# Designing a minibinder against a Bacteroidota TonB C-terminal domain-containing protein

Target sequence: MKRLLFINIFLWQIVNLFAQISETKPFTICDEKNIYSVDNYQLRAVLKDIKEPKSTPEYEGGTLEIRRYFDKITLDHSENSEQVFRSYISFIVNCEGQVGNYNILGNQPDSLRVLEEKIIEKLKKMPNLWSIAENKGNKVDCYQVLVFTVLNGTFTNIFYK

Starting binder: SRLEELEELERKLNKLQAEFNADKDAIKATGKPMTDAQQEKFFDQQVFVSEARQIIEIAKAKL

A model of the two together, with the target as the first chain:
């Protein structure tokens, strides 16, 4: 009797763990027809299908909170020369609030590209506090870009493109 | 079709990329160092092309 009750409690805990895992869905693109992006006027001159949503993905507490996360991070750098660079990192906040499709924009030397890949690794570990873009009352996928400025391994600024 | 439209946009983007590269190569062929303004312009052009290419890839993934 007590052994069966204990087994049921244990099985319930396992089921809840599987339910947690099953609820973590892979990143997907939701809207089949529309592409939403912020600050896209130059892109619209070339790619006429791009739309700007009524509300855009924003990190809770603003870019100050993103900077606080990155304040704890120091990138590799040489003590014998000044390292200064600007990195553009793109990603999608989808209609379900998932963040994915991280990419480095532009063309940097291999040594800087390695550092930009580290920035993406840290972004993937940053708490997902992104708002979901909306257009006409509907949640939509939206392309977002963060710009990182780095001086000798230290992040001096982080802002939306 | 949607795929044909996206492939046409991709071809236009590739042509634009080639024009940017040709402008950069023409400056390099002078033998003079690029100015800071020229370097910034070419970097910004690469960011723009990268962004447009990523958006085309996103649209293709929805097919």
């Amino acid at each position: 009797m007590k052994r069966l009750l204990f087994i049921n409690i244990f099985l319930w805990q396992i089921v809840n763990l599987f339910a947690q895992i099953s609820e973590t869905k892979p990143f997907t693109i939701c809207d089949e027809k529309n592409i939403y992006s912020v600050d896209n006027y130059q892109l619209r001159a070339v790619l006429k299908d791009i739309k700007e949503p009524k509300s855009t993905p924003e990190y809770e507490g603003g870019t100050l909170e993103i900077r606080r996360y990155f304040d704890k991070i120091t990138l590799d750098h040489s003590e014998n020369s000044e390292q200064v660079f600007r990195s553009y990192i793109s990603f999608i906040v989808n209609c379900e609030g998932q963040v994915g499709n991280y990419n480095i924009l532009g063309n940097q030397p291999d040594s800087l590209r390695v550092l930009e890949e580290k920035i993406i690794e840290k972004l993937k570990k940053m708490p997902n506090l992104w708002s979901i873009a909306e257009n006409k009352g509907n949640k939509v996928d939206c392309y977002q870009v963060l710009v990182f400025t780095v001086l000798n391994g230290t992040f001096t600024n982080i802002f939306y493109k | 079709s949607r795929l044909e439209e996206l492939e046409e946009l991709e071809r236009k983007l590739n042509k634009l990329q080639a024009e940017f590269n040709a402008d950069k190569d023409a400056i390099k062929a002078t033998g003079k160092p690029m100015t800071d303004a020229q370097q910034e312009k070419f970097f910004d052009q690469q960011v723009f092309v990268s962004e447009a290419r990523q958006i085309i890839e996103i649209a293709k993934a929805k097919l």

All structures and effects on binding described here were computed, not measured.

## The middle of binder helix 2

Step 1, E51K/I55F, ranked far worse than the starting design, and the model could not place the variant reliably. Binder E51 had formed a salt bridge with target K161, while I55 lay among target I35, L47, I50 and Y143. Lysine may have repelled K161, or phenylalanine may have crowded its hydrophobic neighbors.

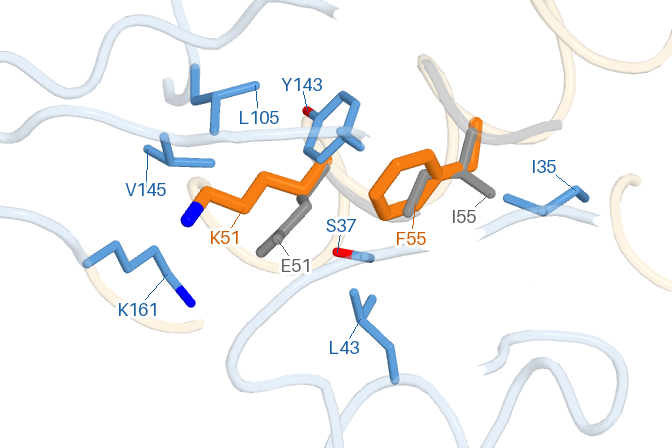
E51K/I55F overlaid on the earlier pose near target K161, I35 and Y143, with old side chains gray, new ones orange and target residues blue. Only one of the repeated predictions is pictured each time, with dashes for its possible hydrogen bonds; only those that persist from model to model count as bonds in the text.

In step 2, A52H/A59L was predicted to weaken binding. Binder A52 had only grazed target L43 and L47, whereas histidine reached I50; position 59 touched target I35 either way. Binder D44 lost its salt bridge with target R86, so the added bulk may have shifted the helix. The starting design remained the running best.

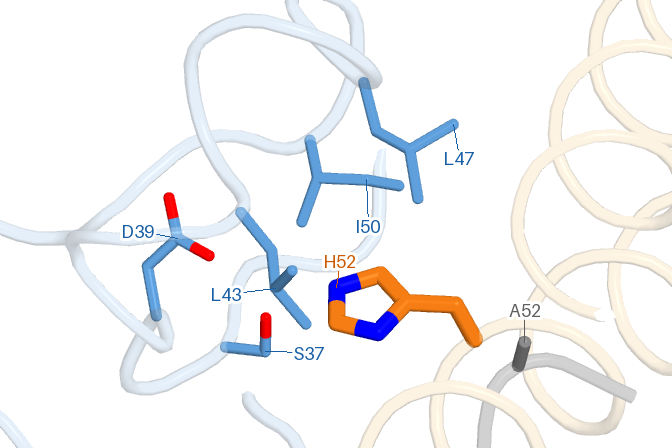
A52H beside target L43, L47 and I50.

## The target loops around K48 and G106

Step 3, L9Q, ranked better and became the running best. Like the leucine, this helix 1 glutamine rested against target L47, but it also hydrogen-bonded to the backbone of K48. Binder L13 picked up target V46 as well. Either contact, or a subtler adjustment of the helix, could have contributed.

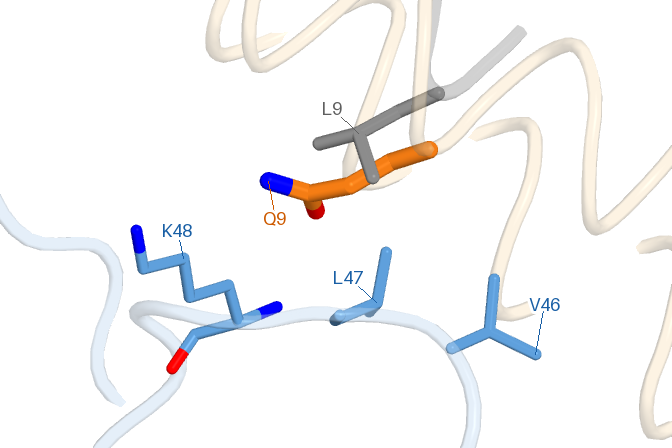
L9Q next to target V46, L47 and K48.

Q46N, in step 4, left predicted binding essentially unchanged and was not kept. Both amides touched target G106 and hydrogen-bonded to the N107 backbone, so the shorter one apparently did the same job.

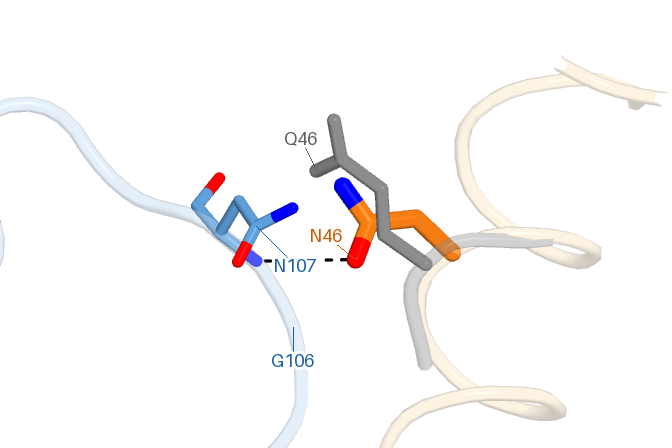
Q46N with target G106 and N107.

With S50V in step 5, the binder was much less likely to bind, by the model, which found no dependable binding mode. Binder S50 had sat against target L105 and hydrogen-bonded to the G106 backbone. Valine's side chain cannot make that bond, and its branched shape may have fitted poorly so close to the target's main chain.

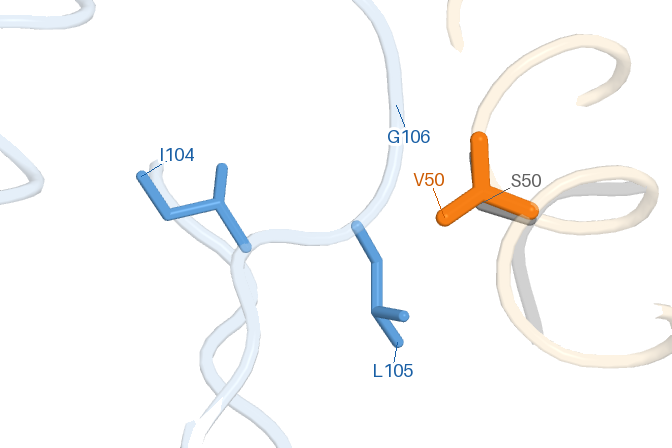
S50V superimposed on the earlier pose, by target I104, L105 and G106.

## Contacts along the length of the interface

Step 6, F48W/E51L, was computed to be unfavorable. Tryptophan retained the phenylalanine's contacts with target Q42, L43 and V46 and added a hydrogen bond to Q42. Leucine preserved the glutamate's nonpolar contacts but gave up the salt bridge to target K161, which paired with binder D44 instead. Losing the original charge pair was a plausible cost, though the larger ring could also have been responsible.

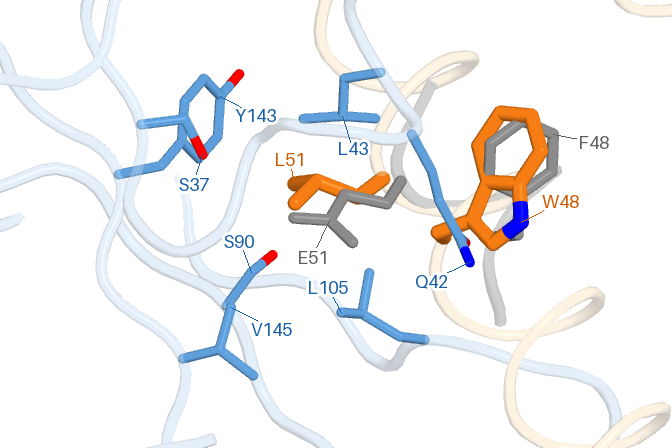
F48W/E51L among target Q42, L43, L105 and Y143.

S50N/K62M ranked level with the running best in step 7 and was set aside. Asparagine hydrogen-bonded to the backbone of target L105 in place of G106, while methionine kept the lysine's contact with target I29 and added E32. Together with the valine result, this suggested that binder position 50 suited a compact polar group able to engage the loop backbone.

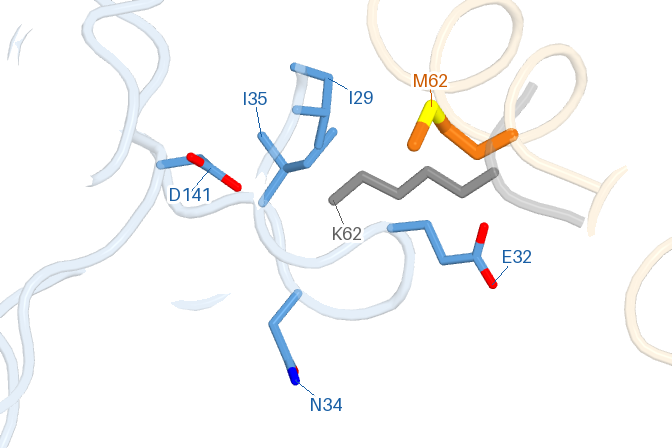
K62M near target I29, E32 and I35.

Step 8, L16M, made no appreciable difference to predicted affinity. Binder L16 had just brushed target V46, and the flexible methionine settled against it, but that closer contact did not earn it a place.

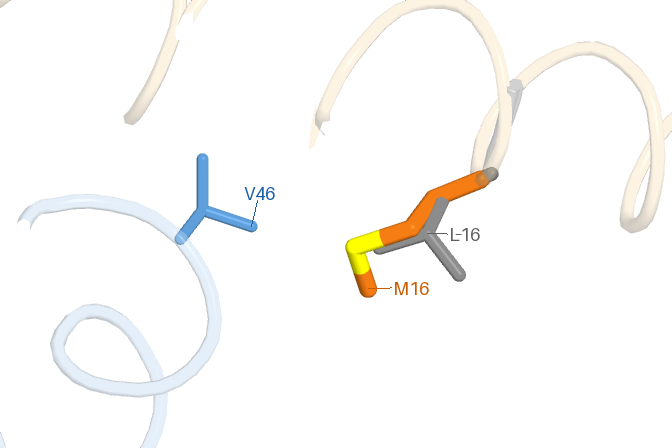
L16M facing target V46.

In step 9, I56F was expected to reduce affinity sharply, and no trustworthy complex emerged. Binder I56 had leaned on target L47. A rigid aromatic ring may have been too large there, or may have disturbed the fit between the binder's own helices.

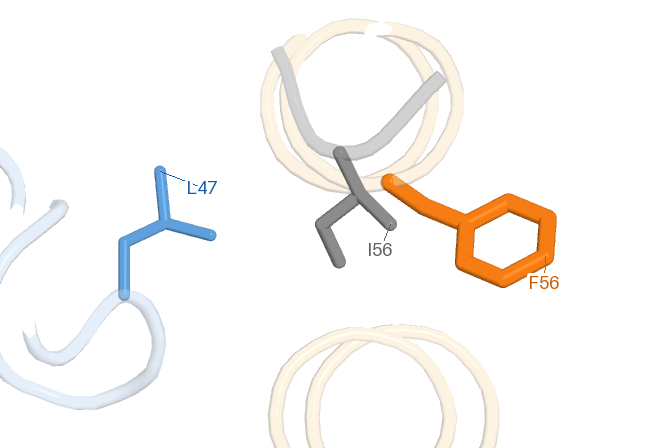
I56F laid over the earlier pose, beside target L47.

## The target's strands and the V46 patch

Step 10, F43T/Q54M, came out about even with the running best and was dropped. Threonine gave up the phenylalanine's contact with target Q108 and hardly reached Y88. Methionine traded the glutamine's hydrogen bonds to target S90 and N103 for packing across S90, N103, L105 and Y143. Either both substitutions mattered little, or a loss offset a gain.

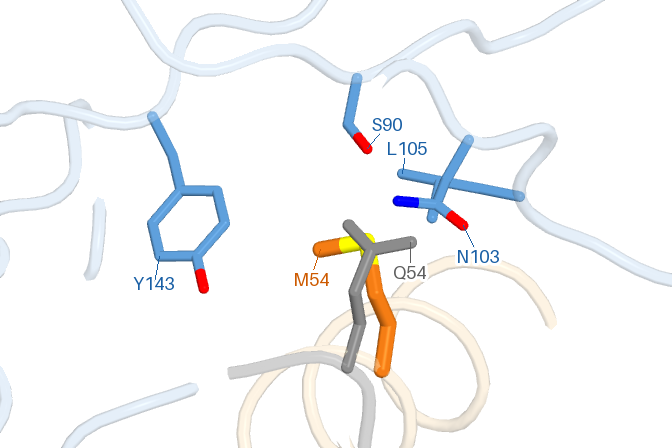
Q54M with target S90, N103, L105 and Y143.

I55L was computed to be neutral in step 11, so isoleucine stayed. Leucine held on to target L47 and Y143 but not I35, suggesting some freedom in aliphatic shape. Binder Q9 also lost its hydrogen bond to target K48, with no evident penalty.

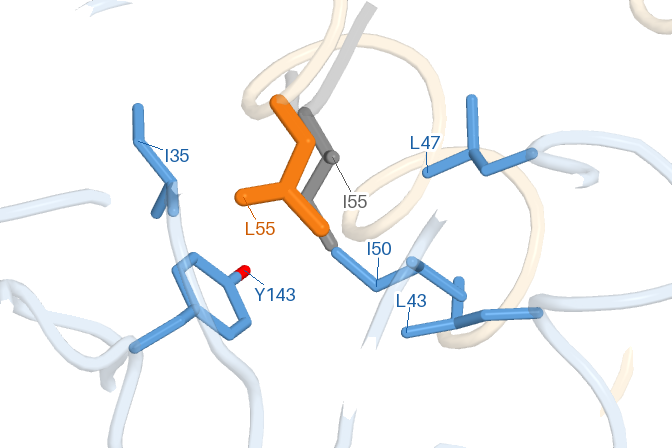
I55L surrounded by target I35, L43, L47, I50 and Y143.

Step 12, V47I/Q54V, was predicted to strengthen binding and joined L9Q in the running best. Isoleucine, larger by one carbon, stayed against target Y88 and L105 while losing touch with K161. Valine shed the glutamine's hydrogen bonds but still met target N103 and Y143. A snugger nonpolar fit against the strands was a reasonable explanation, although neither substitution was tested alone.

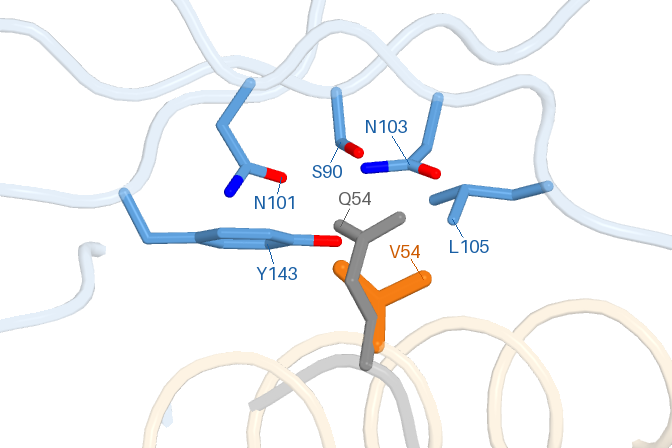
Q54V near target S90, N103 and Y143.

F48Q, in step 13, ranked far below the running best, leaving the model unsure where the binder sat. Binder F48 had covered target Q42, L43 and V46. A flexible polar amide probably could not replace the broad hydrophobic face that the ring had offered this short target helix.

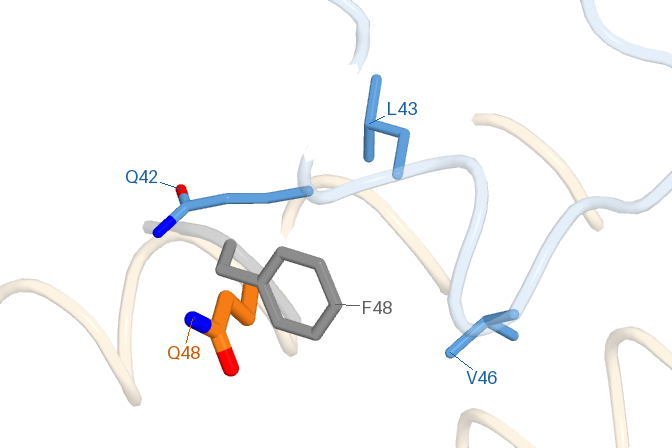
F48Q overlaid on the earlier pose, with target Q42, L43 and V46.

Step 14, E40A/I47V, was expected to reduce affinity, so the running best stood. Alanine removed the salt bridge to target R86 and found no lasting partner, and binder F43 also lost contact with R86. Valine still touched target Y88 and L105, with less bulk. The result was consistent with a benefit from I47, but the missing charge pair could equally have explained it.

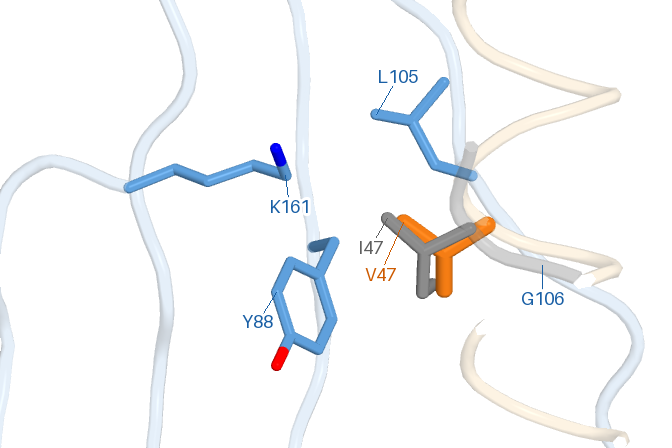
I47V beside target Y88 and L105.

In step 15, L13I/I58T made the design more likely to bind, by the model, and both substitutions were carried forward. Position 13 touched target V46 before and after. Binder I58 had nestled against target I35, I92 and N101, whereas threonine hydrogen-bonded to N101 and Y143. A small hydroxyl may have suited those polar groups better, though L13I could have contributed too.

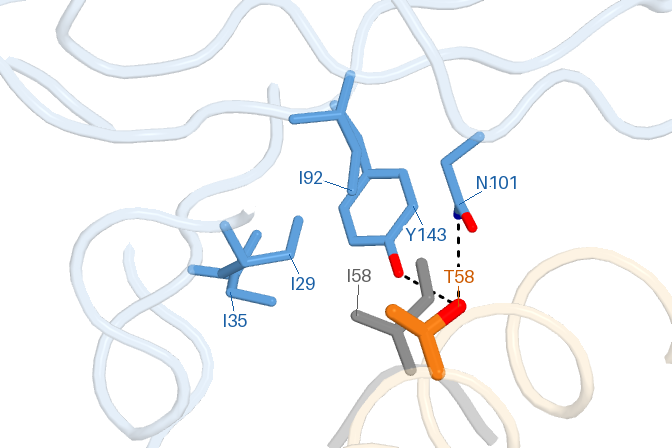
I58T among target I35, I92, N101 and Y143.

Step 16, I47P, was computed to be strongly unfavorable. Proline kept the contact with target Y88 but lost L105. Binder F43 also left Y88, and binder S50 lost its hydrogen bond to target G106. Proline lacks the backbone NH that a helix needs, so it probably distorted this stretch of helix 2.

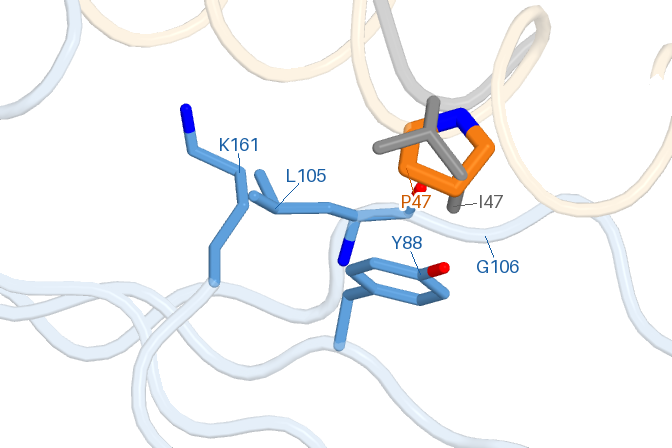
I47P with target Y88, L105 and G106.

## Helix 1 against target L47 and K48

Q9M, in step 17, ranked about the same, and glutamine was retained. Methionine lay along target L47 and K48 without the backbone hydrogen bond. That bond therefore seemed dispensable, and the earlier gain over leucine may have owed more to a long, unbranched side chain reaching K48.

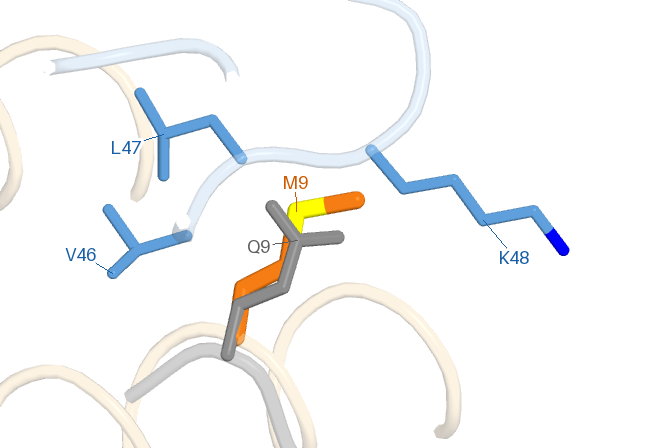
Q9M alongside target V46, L47 and K48.

## What the target wants from a binder

The best design overall carried L9Q/L13I/V47I/Q54V/I58T. It ranked far better than the start, with a confidently predicted interface.

Its sequence: SRLEELEEQERKINKLQAEFNADKDAIKATGKPMTDAQQEKFFDQQIFVSEARVIIETAKAKL

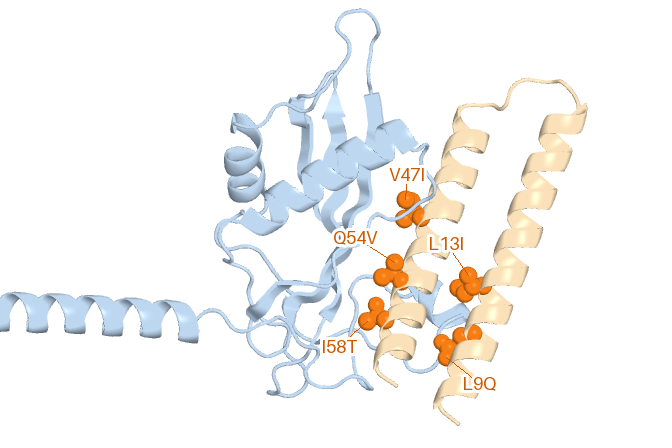
The whole final complex, with the target pale blue, the binder pale orange and side chains that differ from the start as orange spheres.

The predictions favored an intact helix 2 with a hydrophobic center: F48 over target L43 and V46, I47 against target Y88 and L105, isoleucine or leucine at 55 against target L47 and Y143, and I56 beside target L47. Around that center they favored serine or asparagine at binder position 50, bonded to the target's loop backbone, and glutamine or methionine at position 9.

Evidence from paired substitutions was less certain. It supported keeping binder E40 and E51 opposite target R86 and K161, with valine at 54 and threonine at 58, the latter bonding to target N101 and Y143.

The clearest things to avoid, by the model, were proline at binder position 47, glutamine at 48, valine at 50 and phenylalanine at 56. E51K/I55F was also heavily disfavored, and enlarging A52 and A59 together carried a smaller predicted cost.